Engineer: How does a binder cover exposed leucines and a phenylalanine while also satisfying the acidic side chains around them? That is the problem at this largely helical site on an MHC class I antigen from Dolichocephalovirinae.

The target sequence is: MYSGPLRISEGERFALDSYGNGAAYTFRDKTGKESVWMQDDDASAFRETYDALQTLLPSFGPDEILGILWNDHDYGAAASPDADA

The starting design, an 87-residue minibinder, is: MRERLERYFDPNSPIFEALYIQVGPFFDETLHEPDPALIREIEEMERTAGPIVRAFLRFLREDAVFFSPRSLRKLIRLARYLARAQQ

Backbone model:
């Protein structure tokens, strides 16, 4: 069981929720009604990549940063349909 | 791959660590014949790039053999994002 969620990033299209103080994440495409659950080592790898993008691109908004992760880092390829969509 | 990136960036800078993290998943120990079209694109971008973006583009051009064409396209896109962020 993880505590949460805590919404740590959100734009018009994408949202990112943290559980258990970063032990897991849900990365959601609100428009496509899909999400990716990541935990343990996958969560750590995701967060490292996310933080690195923010360091490189500090002026980019949430949809731009999360869009790069979803499309260029292929997190969207692992997405499943939202259960109540 | 860390050692190759150190040729272009100060390893103690935050930019280095962030680039290393971004590039690492795309690095492939299998060597790839560089796509001439992608190399030409990198060269064109280098002509007008600021210092940080130019250094990254030089890394991509000189070490292109370590990236599949798909990965190299994604890294070129990262270079375009960096250029925009430096504006």
């Amino acid at each position: 069981m993880y505590s949460g969620p805590l919404r740590i990033s959100e734009g018009e299209r994408f949202a990112l929720d943290s559980y258990g103080n970063g032990a897991a994440y849900t990365f959601r495409d609100k428009t496509g009604k899909e999400s990716v659950w990541m935990q343990d080592d996958d969560a750590s790898a995701f967060r490292e990549t996310y933080d690195a993008l923010q360091t490189l691109l500090p002026s980019f908004g949430p949809d731009e940063i999360l869009g790069i992760l979803w499309n260029d880092h292929d997190y969207g390829a692992a997405a499943s349909p939202d259960a109540d969509a | 791959m860390r050692e190759r990136l150190e040729r272009y960036f100060d390893p103690n800078s935050p930019i280095f660590e962030a680039l290393y993290i971004q590039v690492g998943p795309f690095f492939d120990e299998t060597l790839h014949e560089p796509d001439p079209a992608l190399i030409r694109e990198i060269e064109e971008m280098e002509r007008t790039a600021g210092p940080i973006v130019r250094a990254f583009l030089r890394f991509l051009r000189e070490d292109a053999v370590f990236f599949s064409p798909r990965s190299l396209r994604k890294l070129i896109r990262l270079a375009r994002y960096l250029a925009r962020a430096q504006q």

Analyst: All the structures and binding effects here come from computation, not measurement. The binder's helix 2 lies against target A52, L56 and H73. Its helix 5 covers target L57, F60 and I68, and pairs basic side chains with target E64, D72 and D74. Every edit is to the binder. Each variant is compared with the baseline, the best design so far, and its edits carry forward only if it becomes the new baseline.

Engineer: What about R to A at position 84 with A to F at position 85? Binder R84 rests on target F60 and forms a salt bridge with E64, while A85 touches target L57.

Analyst: The variant ranks lower. F85 reaches target S59 and F60, but A84 makes no lasting contact, and binder Y81 loses its hydrogen bond to target D72. The new packing probably cannot repay the lost polar interactions.

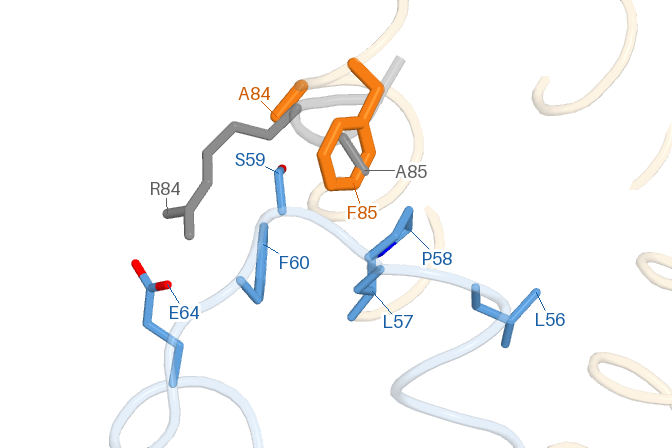
R to A at position 84 and A to F at position 85 near target L57, F60 and E64, with old side chains gray, new ones orange and target residues blue. Here and below, any dashes link polar atoms that lie close in one sampled model; some don't hold up in repeat predictions, and the text doesn't count them.

Engineer: And P to R at position 14 with I to P at position 21? P14 grazes target T55, and I21 lies against target E48 and A52.

Analyst: That is predicted to be very damaging, and no reliable bound arrangement emerges. Proline lacks a backbone amide hydrogen, so at position 21 it may disrupt helix 2, though the edits aren't separated.

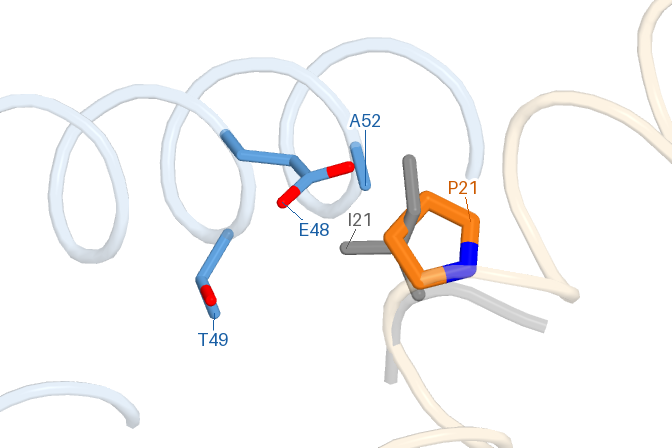
I to P at position 21, near target E48, T49 and A52.

Engineer: Take L to F at position 78 and Y to W at position 81. L78 only brushes target L53 and L56. Y81 covers target L57, F60 and I68 and hydrogen-bonds to D72.

Analyst: This ranks higher and becomes the baseline. F78 settles against target L53, L56 and L57, while W81 keeps the hydrophobic contacts and touches D72 without the hydrogen bond. Binder Q22 loses its hold on target T49, A52 and L53. Fuller coverage of the leucines plausibly outweighs those losses.

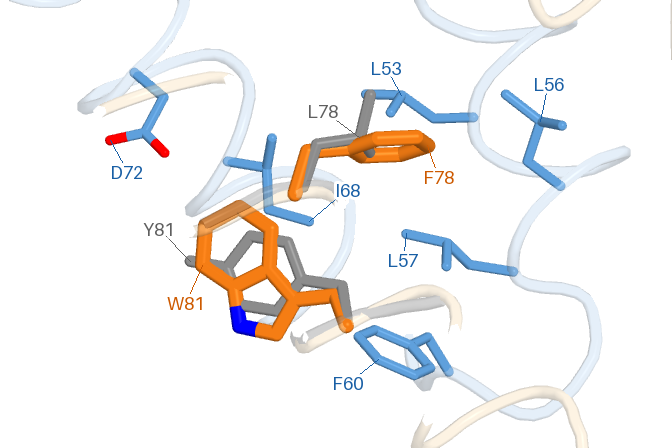
L to F at position 78 and Y to W at position 81, near target L53, L56, L57 and F60.

Engineer: How about L to V at position 82, which touches target L56, with R to S at position 84, the partner of target F60 and E64?

Analyst: The pair is predicted to diminish binding sharply. V82 shifts to target L57, which binder W81 no longer touches, and S84 hardly reaches F60 and has no salt bridge. The replacements may be too short.

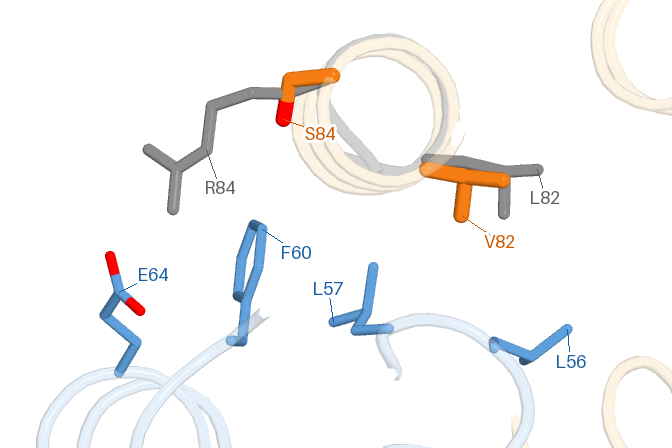
L to V at position 82 and R to S at position 84, near target L56, F60 and E64.

Engineer: Consider R to Y at position 77, L to Y at position 82 and A to H at position 85. The old residues meet target D72, L56 and L57, respectively.

Analyst: It underperforms badly in silico, with no dependable placement on the target. Crowding by the rings and loss of the D72 salt bridge are possible causes.

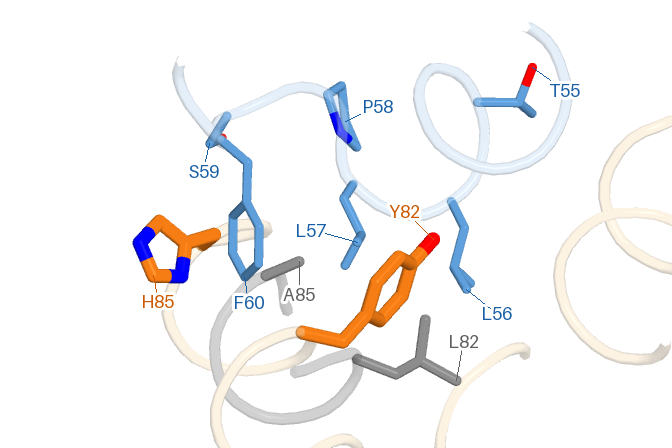
L to Y at position 82 and A to H at position 85, near target L56, L57 and F60.

Engineer: What of A to N at position 18, W to H at position 81 and R to W at position 84? A18 touches target A52, T55 and L56; W81 covers target L57, F60, I68 and D72; R84 meets target F60 and E64.

Analyst: That ranks far lower. N18 keeps alanine's contacts, but H81 loses D72, W84 loses E64, and binder F78 leaves L57. A smaller, more polar ring and the missing salt bridge may both contribute.

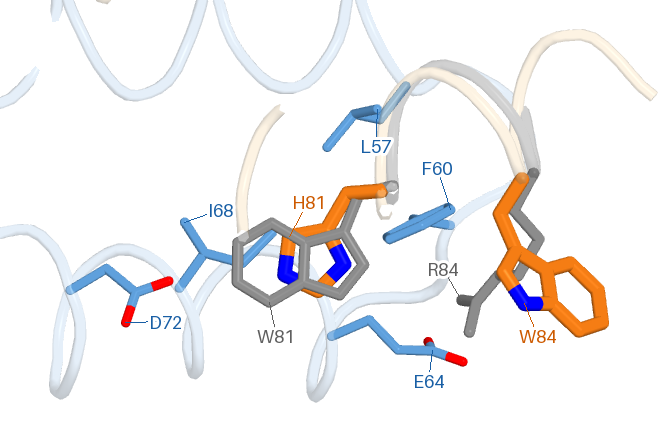
W to H at position 81 and R to W at position 84, near target F60, E64 and D72.

Engineer: And F to I at position 78 with A to Y at position 85? F78 spans target L53, L56 and L57, and A85 also touches L57.

Analyst: The combination is predicted to be severely damaging, and how it would dock is uncertain. Isoleucine may cover the leucines poorly, or tyrosine may not fit.

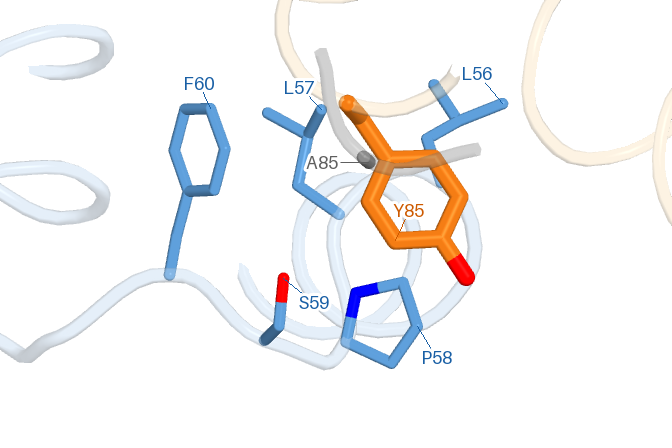
A to Y at position 85, near target L56, L57 and F60.

Engineer: Then I to L at position 21, beside target E48 and A52, with A to K at position 85, beside target L57?

Analyst: It is computed to be strongly unfavorable, again without a trustworthy complex. A long, charged lysine against leucine is suspect, though the changed branching at 21 could matter too.

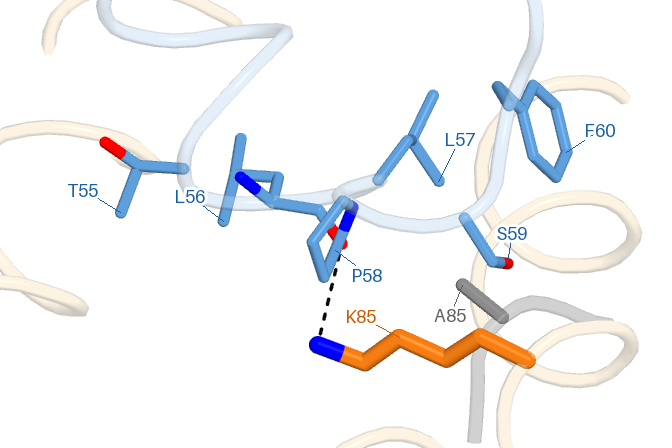
A to K at position 85, near target L57, S59 and F60.

Engineer: Take Q to T at position 22 and F to V at position 78. Q22 touches target L56 and hydrogen-bonds to H73, while F78 covers the target leucines.

Analyst: The variant ranks much lower. T22 keeps L56 but loses H73, and V78 has no stable contact. These short, beta-branched side chains probably lack the reach.

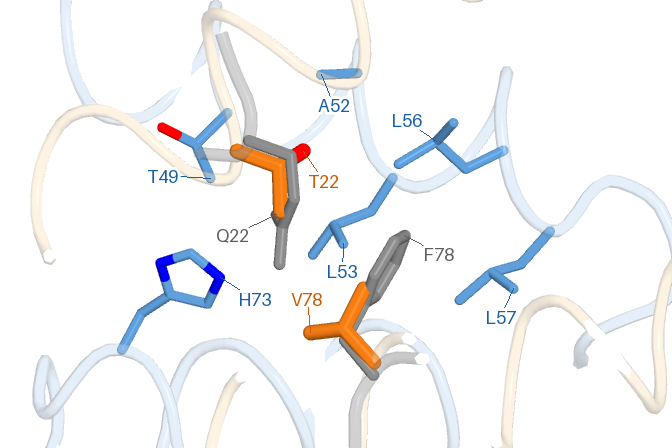
Q to T at position 22 and F to V at position 78, near target L53, L56 and H73.

Engineer: How about H to Y at position 32, a loop residue without lasting target contact, and W to Y at position 81, on target L57, F60, I68 and D72?

Analyst: This outperforms the baseline in silico and replaces it. Y32 still makes no stable contact, and Y81 keeps all but D72. The contacts don't explain the gain.

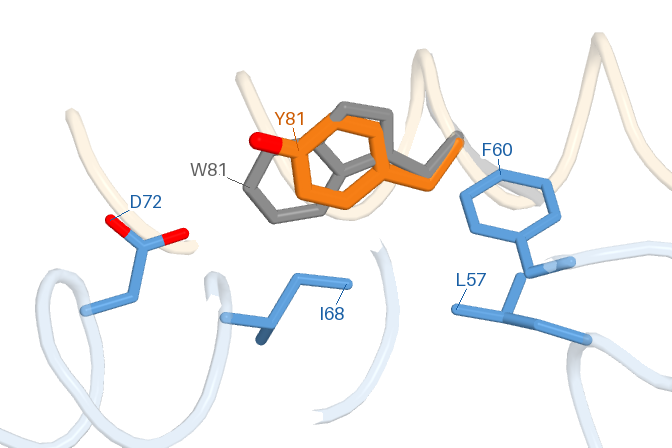
W to Y at position 81, near target L57, F60, I68 and D72.

Engineer: What about L to V at position 19, on target L56, with Y to L at position 81, on target L57, F60 and I68?

Analyst: They are predicted to diminish binding. V19 only skims L56, and L81 misses L57, which suggests thinner hydrophobic coverage.

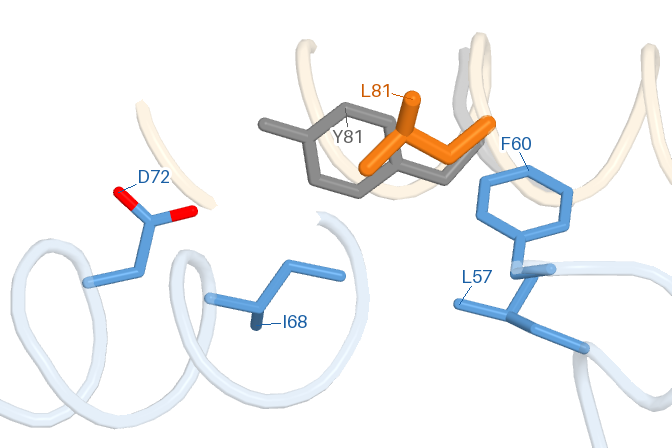
Y to L at position 81, near target L57, F60 and I68.

Engineer: Consider I to V at position 21, Y to Q at position 81 and R to Q at position 84. I21 meets target E48 and A52, Y81 covers the patch around target F60, and R84 meets F60 and E64.

Analyst: It underperforms heavily in silico. The new residues keep the same packing partners, but the E64 salt bridge goes, and binder F78 loses target L53. Glutamine probably substitutes poorly for a ring or a charge.

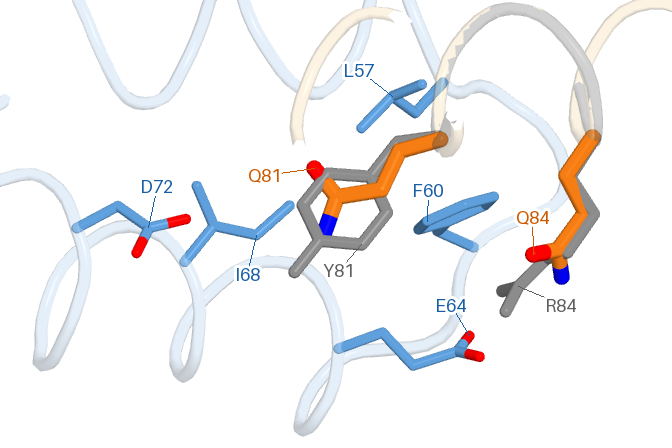
Y to Q at position 81 and R to Q at position 84, near target F60, E64 and I68.

Engineer: And F to G at position 78, over the target leucines, with Y to W at position 81, on target L57, F60 and I68?

Analyst: That is computed to be highly unfavorable. G78 loses the leucines, although W81 adds target D72 and binder I15 and Q22 gain contacts. Since W81 features in an earlier baseline, helix-weakening glycine is the likelier cause.

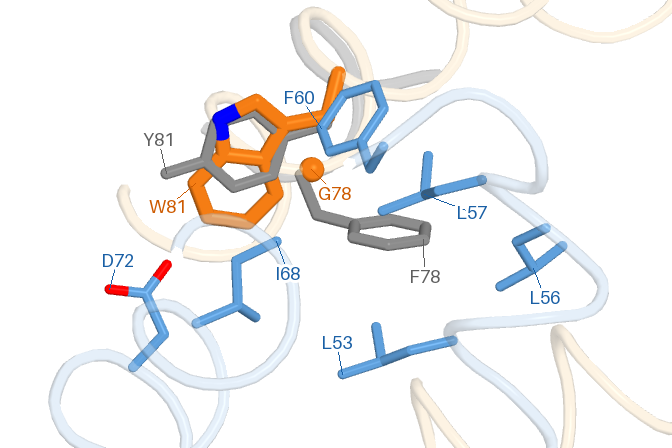
F to G at position 78 and Y to W at position 81, near target L53, L56 and F60.

Engineer: What of Q to T at position 22, on target L56 and H73, with F to W at position 78, on target L53, L56 and L57?

Analyst: It ranks far lower. T22 makes only glancing contacts, W78 misses L57, and binder L82 leaves L56, though binder I15 gains L56 and Y81 bonds to target D72. Threonine may be too short, or tryptophan too bulky.

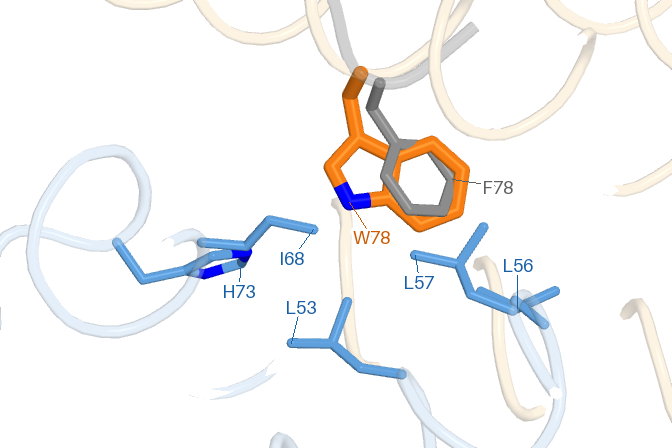
F to W at position 78, near target L53, L56 and L57.

Engineer: Take I to D at position 52 and Y to E at position 81. Binder I52, in helix 4, has no lasting target contact; Y81 covers target L57, F60 and I68.

Analyst: The pair is predicted to be very damaging. E81 keeps only F60, and binder D52 makes no stable contact, although binder I15 and A85 gain some. A carboxylate likely suits this acid-rimmed hydrophobic patch poorly, and aspartate could unsettle the binder's fold.

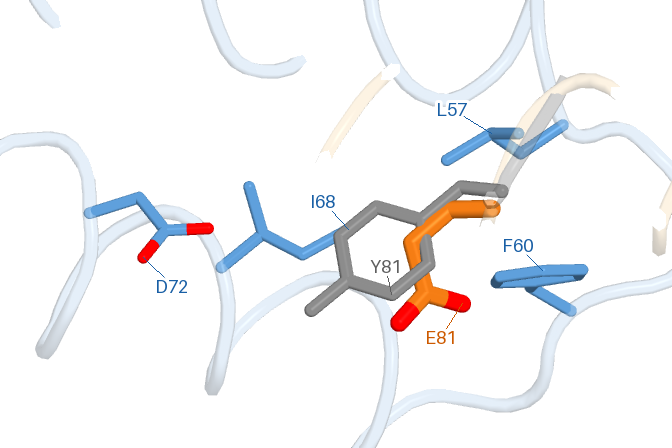
Y to E at position 81, near target F60, I68 and D72.

Engineer: How about Q to Y at position 22, M to F at position 45 and F to L at position 78? Q22 meets target L56 and H73, M45 in helix 3 has no stable target contact, and F78 covers the target leucines.

Analyst: Together they are predicted to boost binding, giving a new baseline. Y22 lies against target L53 and H73, with a backbone hydrogen bond to H73. L78 keeps only L56, and F45 stays off the interface. Binder I15 gains target L56, P25 gains target H73, and Y81 bonds to target D72. Tyrosine may take over L53 as position 78 shrinks, but no edit is isolated.

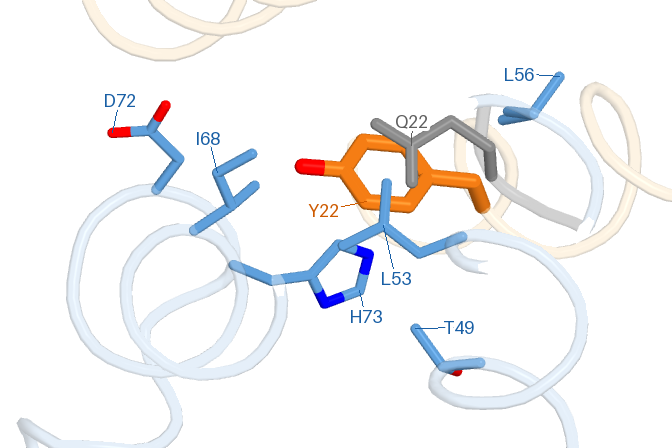
Q to Y at position 22, near target L53, L56 and H73.

Engineer: Consider A to M at position 18, Y to H at position 22 and Y to Q at position 81. A18 meets target A52, T55 and L56; Y22 meets target L53 and H73; Y81 covers the target's F60 patch and bonds to D72.

Analyst: The variant ranks much lower, with no credible bound structure. Replacing both tyrosines may strip too much packing, and methionine may crowd the target helix.

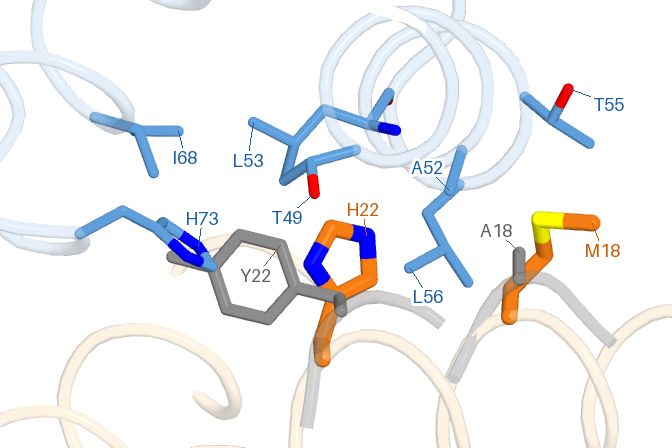
A to M at position 18 and Y to H at position 22, near target A52, L53 and H73.

Engineer: And Y to T at position 22, on target L53 and H73, with F to D at position 26, also on H73?

Analyst: That is computed to be strongly unfavorable. T22 scarcely reaches the target, and D26 loses contact. Binder K74 gains H73 but drops its salt bridge to target D74, while binder P25 and L82 lose contacts. Removing the rings around H73 probably loosens the modelled interface.

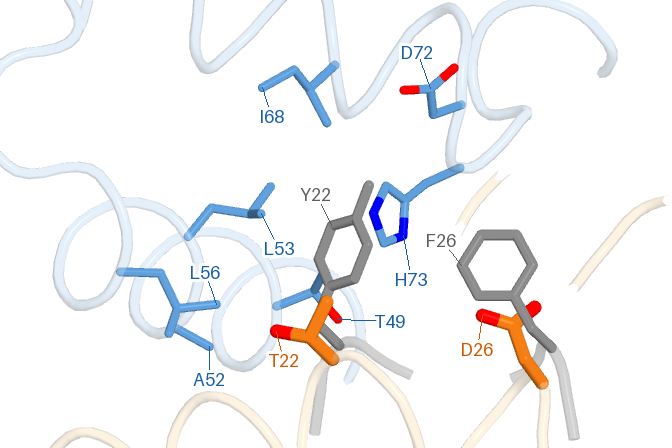
Y to T at position 22 and F to D at position 26, near target L53, D72 and H73.

Engineer: What about A to W at position 18, on target A52, T55 and L56, with F to S at position 26, on target H73?

Analyst: It underperforms by a wide margin in silico. W18 adds target D51, but S26 and binder P25 lose H73, binder I21 loses target A52, and Y22 changes its hydrogen bonding to H73. Tryptophan may displace helix 2, though losing F26 could matter as much.

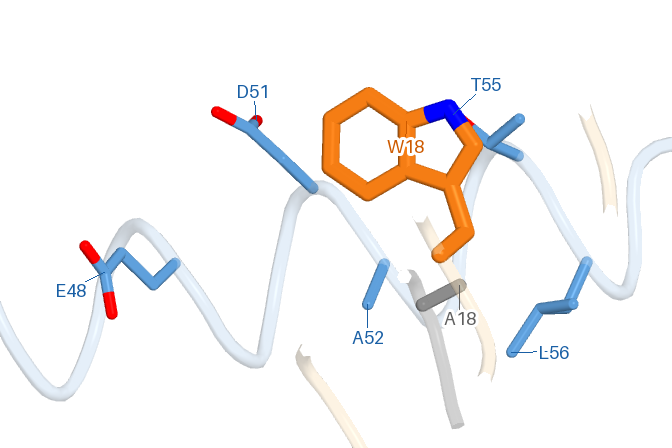
A to W at position 18, near target D51, A52, T55 and L56.

Engineer: Which design is best overall?

Analyst: The one carrying Q to Y at position 22, H to Y at position 32 and M to F at position 45, with L78 and Y81 back as they began. It ranks far higher than the start, and its predicted interface is confident.

Its sequence is: MRERLERYFDPNSPIFEALYIYVGPFFDETLYEPDPALIREIEEFERTAGPIVRAFLRFLREDAVFFSPRSLRKLIRLARYLARAQQ

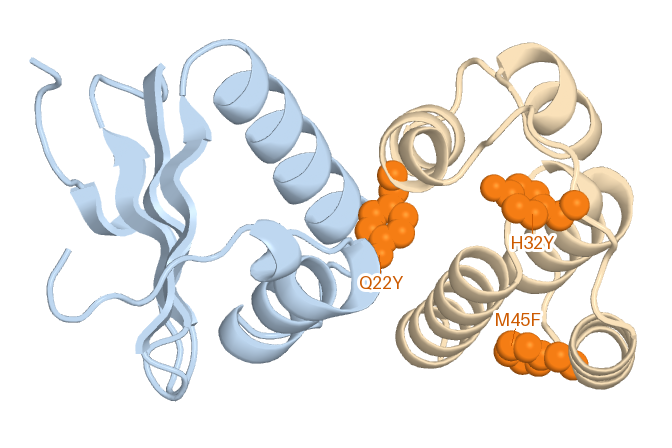
The whole final complex, with the target pale blue, the binder pale orange and side chains that differ from the start as orange spheres.

Engineer: So what does this target want from a binder?

Analyst: The predictions favor a hydrophobic center with a basic rim. On the binder's helix 2, I15, A18, L19 and I21 cover the target helix from E48 to L56, while aromatic Y22 and F26 join P25 around target H73. On helix 5, the predictions favor leucine or phenylalanine at 78, tyrosine or tryptophan at 81 and leucine at 82. Binder R70, K74, R77 and R84 supply positive charge for target D74, D72 and E64.

Because the edits come in groups, the cautions are inferences: the predictions weigh against enlarging the alanines at 18 and 85, putting proline at 21, using short side chains at 22, 26 or 78, giving up a large ring at 81, or removing the charge at 84.